An arginine on a β-strand, within reach of two acidic side chains on the binder, marks this site on the target, a PD(D/E)XK endonuclease domain-containing protein from Acidilobus sp. 7A. All structures and binding changes here are a model's predictions, not experimental observations.

Target: MEMTAARLATEYLVKMGYSVVMKYRRGPGPYDMVVSKDCERYTVEVKGRRVPKGRWDERLCMSISFTENEVQYLDSRRYRHIICIVYIGDEGQREVNCVTPDEFEKRWKRVHDVNAEREGRHVFRSRGCGREAVNLDE

Starting binder: QMTAREDAIYDAGIDSMIELDRLEKRFPGNPEVARFYRLNMRLSKDDVSDETKEEAIAELRAIARRLQ

The two are predicted to dock like this:
Amino acid sequence: MEMTAARLATEYLVKMGYSVVMKYRRGPGPYDMVVSKDCERYTVEVKGRRVPKGRWDERLCMSISFTENEVQYLDSRRYRHIICIVYIGDEGQREVNCVTPDEFEKRWKRVHDVNAEREGRHVFRSRGCGREAVNLDE
Amino acid sequence: QMTAREDAIYDAGIDSMIELDRLEKRFPGNPEVARFYRLNMRLSKDDVSDETKEEAIAELRAIARRLQ
């Protein structure tokens, strides 16, 4: 799963004009790779999620979690960071979402998870989860 | 909207992570490489002052020079 998600993220970023500077495989680190574009370097975190057969339309309801060290990189004042959310479906579906921290916060929200918080983990869910439940007061 | 100082610290951190990979391969099990790793993790912490991070960067560079 992790190798497949990292490969898909890499292919996407190369297609978008990035060059890979380093892929870091040693745990525990706050990011997975460094890429460059236009003489600037970016740290990259890859979060892969396996989507069971028949559940592809529910992928946006799957939570994304960060450690304390990972979550600090959402601060664009201090970091040039990219978050790649990769969904890998058991039926061959693939979706890569590589976003900046600002785009991530527009599309994902922090959720309260008592067990994750006890473990020092920060949990997010796509704002698109359950959007069929219309907010009629838009 | 990083300051020039914050940007330099961030880029030095990236340089140090690249160097760590090289040092681990060249000098496996070396105690100075283990110290290099620990100093690198310090650069990743948001509760460490920029002054302390700059001192760590200077030490990281010194270790790299000693190991060549």

That arginine is R41. The 68-residue binder lays its first helix across it and the neighbouring strands, while its second helix approaches the target's loop around P28. Each candidate is made from the template, the best design so far, and compared with it.

We begin with Y10D. The binder's tyrosine rests against target T43, Y79 and R80, hydrogen bonding to T43 and the R80 backbone. Checked in silico, this looks like a major downgrade. No reliable pose emerges, probably because aspartate cannot fill the ring's space.

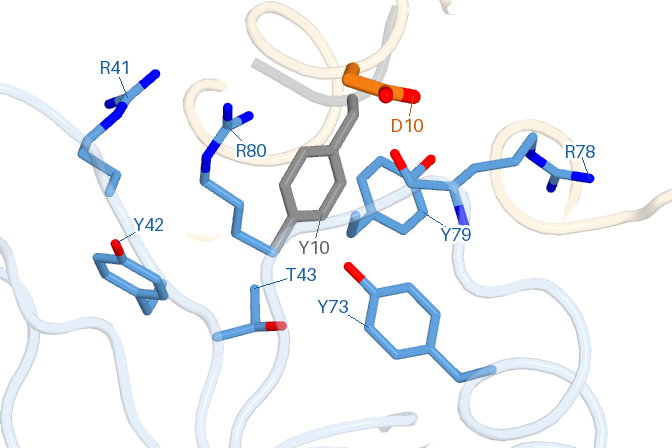
Y10D near target T43, Y79 and R80, with the old side chain gray, the new one orange and target residues blue. Dashes in these pictures mark polar contacts in a single prediction; only those that persist from model to model count as bonds in the text.

In R5A/I18E, R5 has no regular partner and I18 leans on target M22. According to the prediction, the pair makes the binder much worse at holding the target. The placement becomes uncertain. Putting a charge against methionine is a plausible cause, though the edits are not separated.

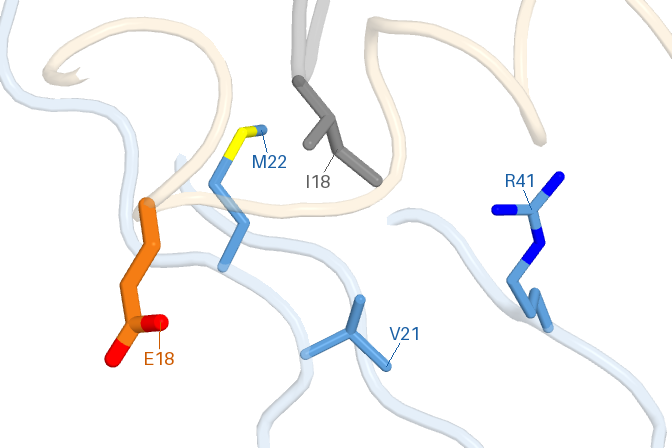
I18E beside target V21, M22 and R41, with the variant overlaid on the template's pose.

D11E/D46P alters an aspartate that forms salt bridges with target R41 and R80, and another whose backbone hydrogen bonds to target Q72. Binding-wise, the variant is predicted to be improved, and it becomes the template. E11 keeps both bridges, while P46 trades the hydrogen bond for packing against N69 and Q72. Longer reach or a stiffer loop could be responsible.

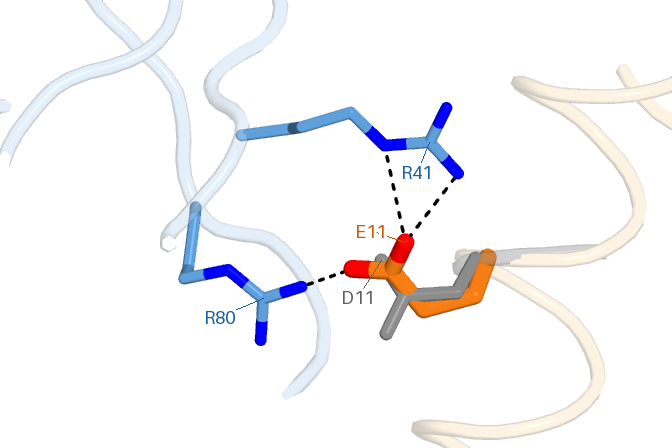
D11E with target R41 and R80.

D21Q/F27L changes two residues without consistent target contacts. After these edits, the binder is expected to gain affinity over the template, so both carry forward. Q21 hydrogen bonds to the target's K23 backbone and lies against Y24, while L27 stays clear. Glutamine, which unlike aspartate can donate a hydrogen bond, is the likelier contributor.

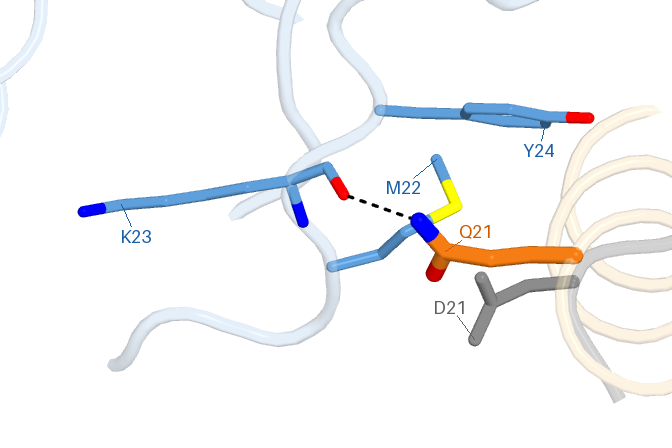
D21Q with target M22, K23 and Y24.

I14A/P46R replaces an isoleucine nestled against target V34, R41 and T43, and the proline on Q72. The in silico check suggests a severe downgrade, with no dependable pose. Alanine may leave a central cavity, although the arginine could also hurt.

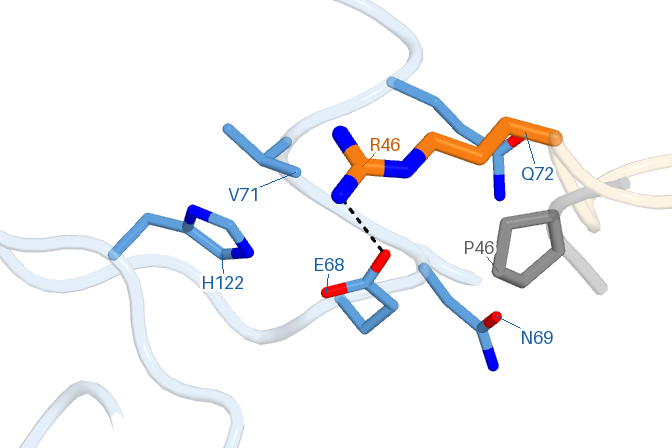
P46R near target E68, N69 and Q72.

E24A/P46Y changes that proline along with a glutamate hydrogen bonded to target Y24. The prediction has this binder holding the target less well. Y46 picks up target E68 and keeps touching Q72, but A24 makes no lasting contact, and binder L20 leaves Y24. Those losses may outweigh the gains.

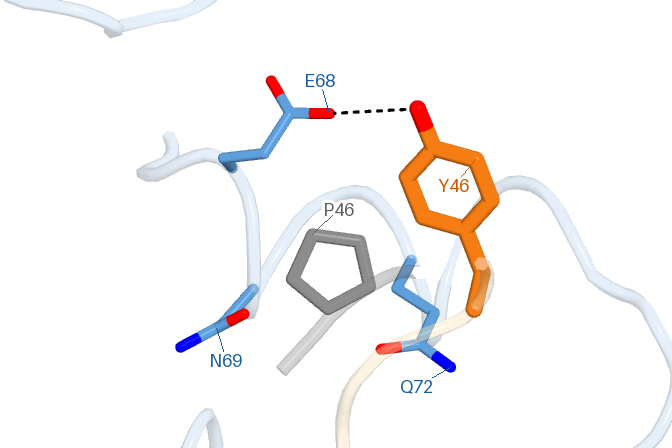
P46Y with target E68, N69 and Q72.

In E6I/N40K, E6 forms a salt bridge with target R78, and N40 sits on target P28. Modelled binding is badly impaired, and the pose is unresolved. Removing an acid and adding a base plausibly both disagree with this arginine-rich surface.

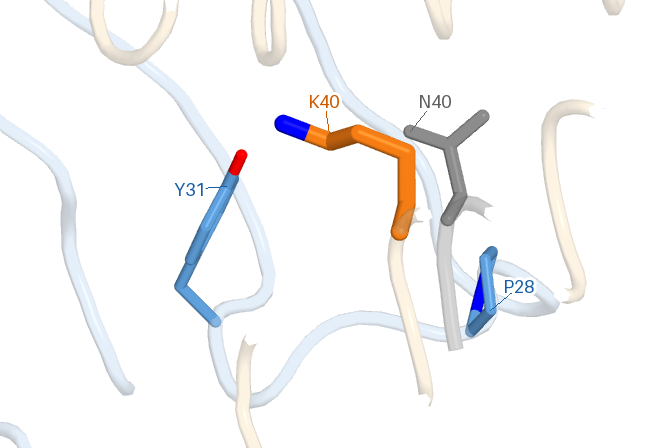
N40K near target P28 and Y31, with the variant overlaid on the template's pose.

Y10P returns to the tyrosine against target T43, Y79 and R80. After this edit, the binder is expected to lose much of its affinity. No convincing pose is found; proline removes the aromatic ring and probably disturbs the helix too.

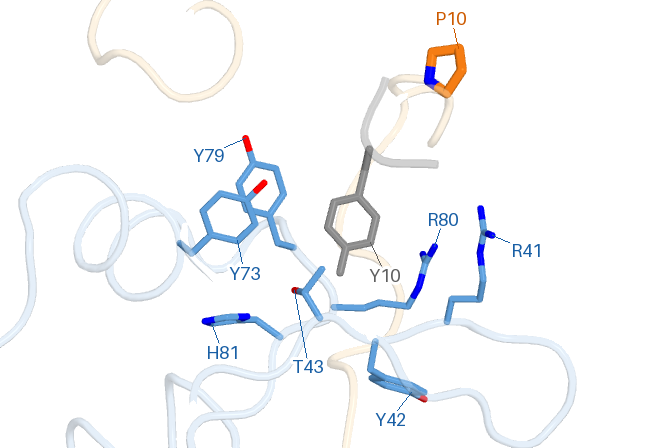
Y10P near target T43, Y79 and R80, with the variant overlaid on the template's pose.

E11D/S44M shortens the acid bridging target R41 and R80, and enlarges a serine touching target P30. In silico, it looks like a steep downgrade. Both bridges survive and M44 still meets P30, but binder M17 loses P28 and Y31, and L20 loses Y24. The bulkier methionine may be levering the binder away.

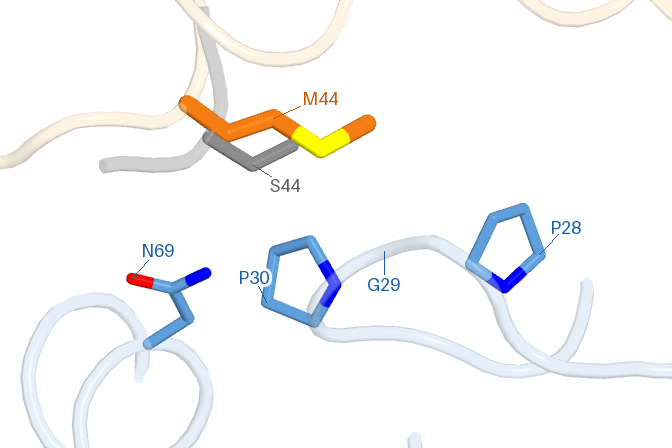
S44M with target P28, G29 and P30.

E24G removes the side chain hydrogen bonded to target Y24. According to the prediction, the binder's hold weakens. Glycine offers no contact, and binder L20 and Q21 also lose their packing on Y24. As with the alanine variant, this suggests that the glutamate helps seat the end of the helix.

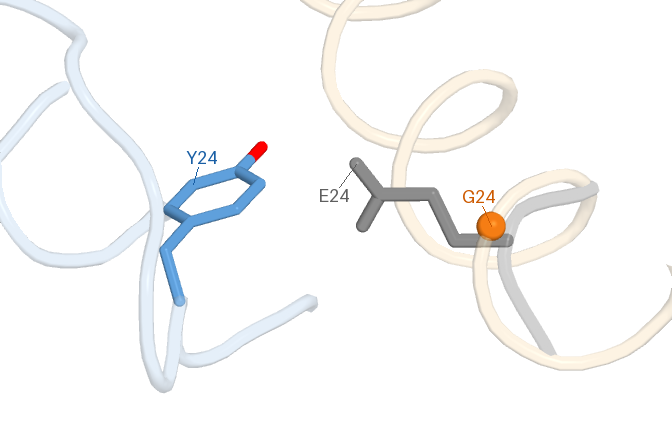
E24G with target Y24.

Y10F takes away the hydroxyl that hydrogen bonds to target T43 and the R80 backbone. Predicted binding is improved, making this the template. F10 retains the packing on T43, Y79 and R80, while binder Y37 and L43 gain hydrogen bonds to target G27 and Y79, respectively. The ring appears to be what matters, and losing the hydroxyl may let the binder settle more comfortably.

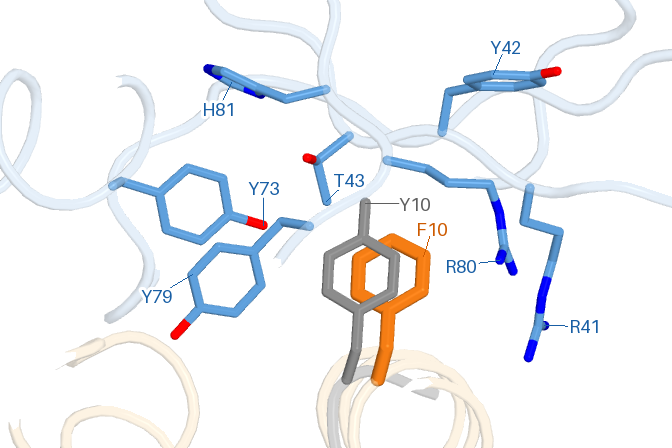
Y10F among target T43, Y73, Y79 and R80.

E6M/S44Y replaces the acid paired with target R78 and the serine now touching target P30 and Y73. The computed result is a loss in affinity relative to the template. Y44 adds packing and a hydrogen bond with Y31, but M6 engages nothing consistently, and binder M17 and L20 leave P28. The lost salt bridge and the extra bulk are both suspects.

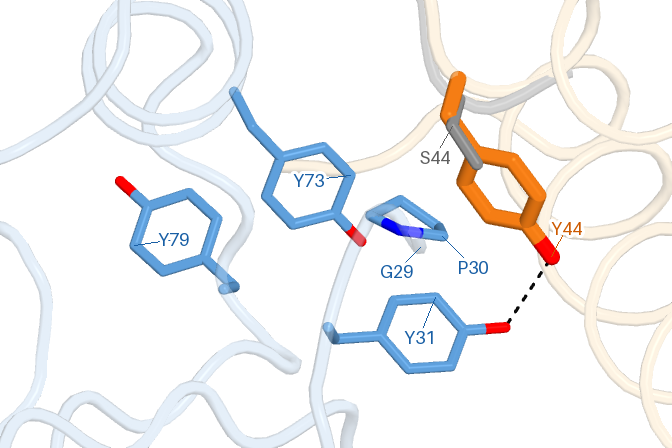
S44Y with target P30, Y31 and Y73.

Q21E/S44Q changes the same serine and the glutamine that touches target M22, Y24 and the K23 backbone. Checked in silico, it looks like a downgrade. E21 only grazes those residues, and Q44 keeps P30 but loses Y73. Glutamate's inability to donate a hydrogen bond may explain part of this.

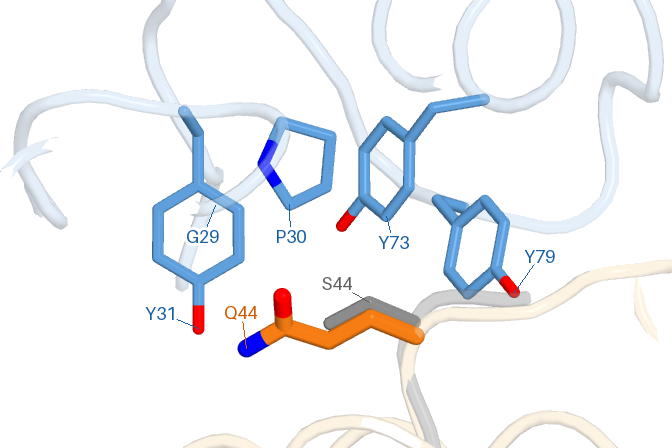
S44Q with target P30, Y31 and Y73.

F10D/I14M replaces the ring on target T43, Y79 and R80, and the isoleucine on V34 and R41. The model predicts a far poorer hold. The binder adopts another pose, with D10 paired to target R7 and M14 against M3, A6, R7 and Y24. Presumably the original site no longer holds it once this hydrophobic pair is altered.

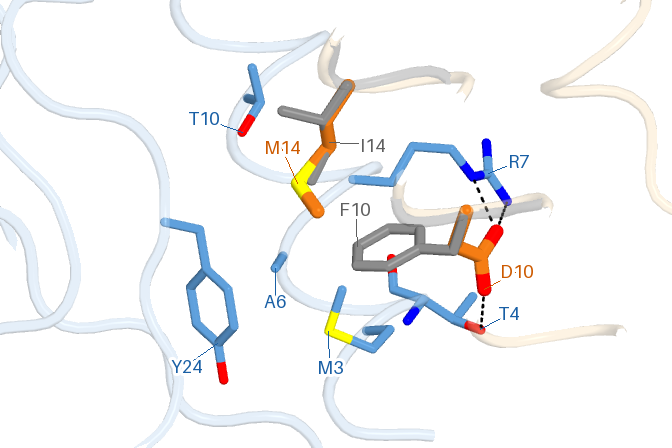
F10D/I14M with target M3, T4, A6, R7 and Y24, with the template overlaid on the variant's pose.

S44I changes only the serine against target P30 and Y73. Binding-wise, the variant is predicted to be severely impaired. I44 touches G29 and P30 but not Y73, while binder M17 loses Y31 and L20 loses P28. Space here seems tight, especially for a β-branched residue, which fits the setbacks with methionine, tyrosine and glutamine.

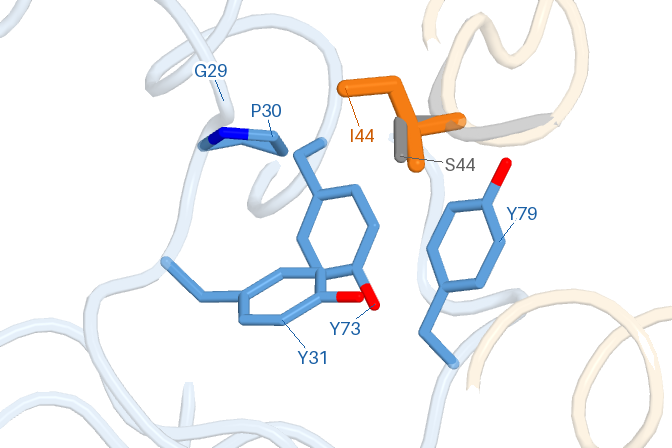
S44I with target G29, P30 and Y73.

F10D/N40W edits the ring on target T43, Y79 and R80, and the asparagine on P28. A large loss in affinity is expected. The pose shifts: D10 pairs with R78, W40 lies on G29, P30 and Y31, and binder M17 and L20 leave Y24. A salt bridge appears to be no substitute for the ring, though tryptophan's share is unknown.

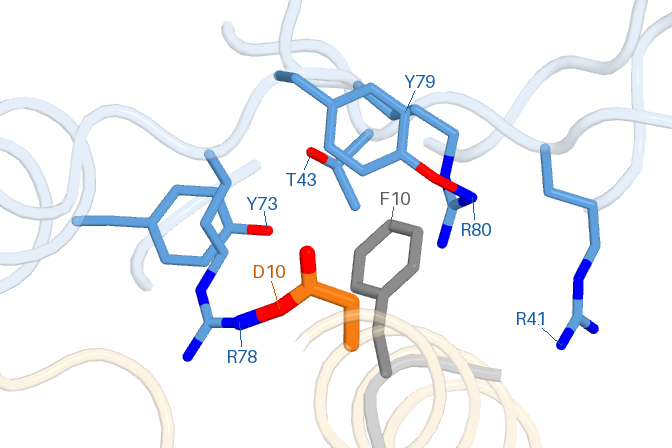
F10D near target T43, R78, Y79 and R80.

L20T shrinks a leucine spanning target Y24 and P28. The in silico check points to a downgrade. Threonine keeps neither contact, and binder Q21 loses its packing on Y24, as E24 does its hydrogen bond. The leucine's nonpolar reach probably supports this whole patch.

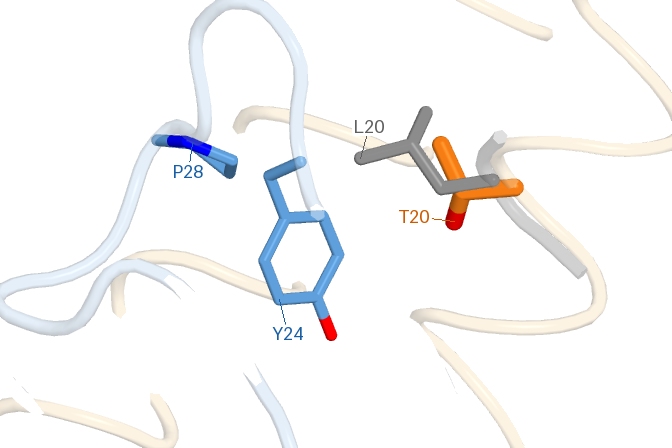
L20T with target Y24 and P28.

The best design carries Y10F/D11E/D21Q/F27L/D46P and is predicted to bind far better than the start, with a confidently modelled interface.

Its sequence: QMTAREDAIFEAGIDSMIELQRLEKRLPGNPEVARFYRLNMRLSKPDVSDETKEEAIAELRAIARRLQ

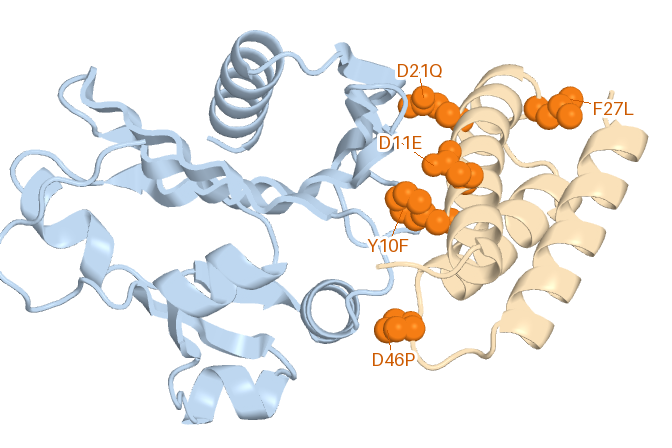
The final complex, with the target pale blue, the binder pale orange and side chains that differ from the start as orange spheres.

For this target, the predictions favor a nonpolar stripe along the binder's first helix: an aromatic ring at 10, preferably phenylalanine, against T43, Y79 and R80; isoleucine at 14 on V34 and R41; and M17 and L20 against Y24 and P28. Acids at binder positions 6, 7, 11 and 15 complement the target's R78, R80 and R41, although none was tested alone.

Around the target's Y24, they favor a hydrogen-bond donor such as glutamine at binder position 21 and glutamate at 24. The binder should keep a small serine at 44, facing P30 and Y73, and proline at 46 appears to suit Q72, though it only arrived in a paired edit. The predictions argue against aspartate or proline at 10, trimming 20 or 24, and bulk at 44, and more tentatively against shrinking 14 or putting a charge at 18.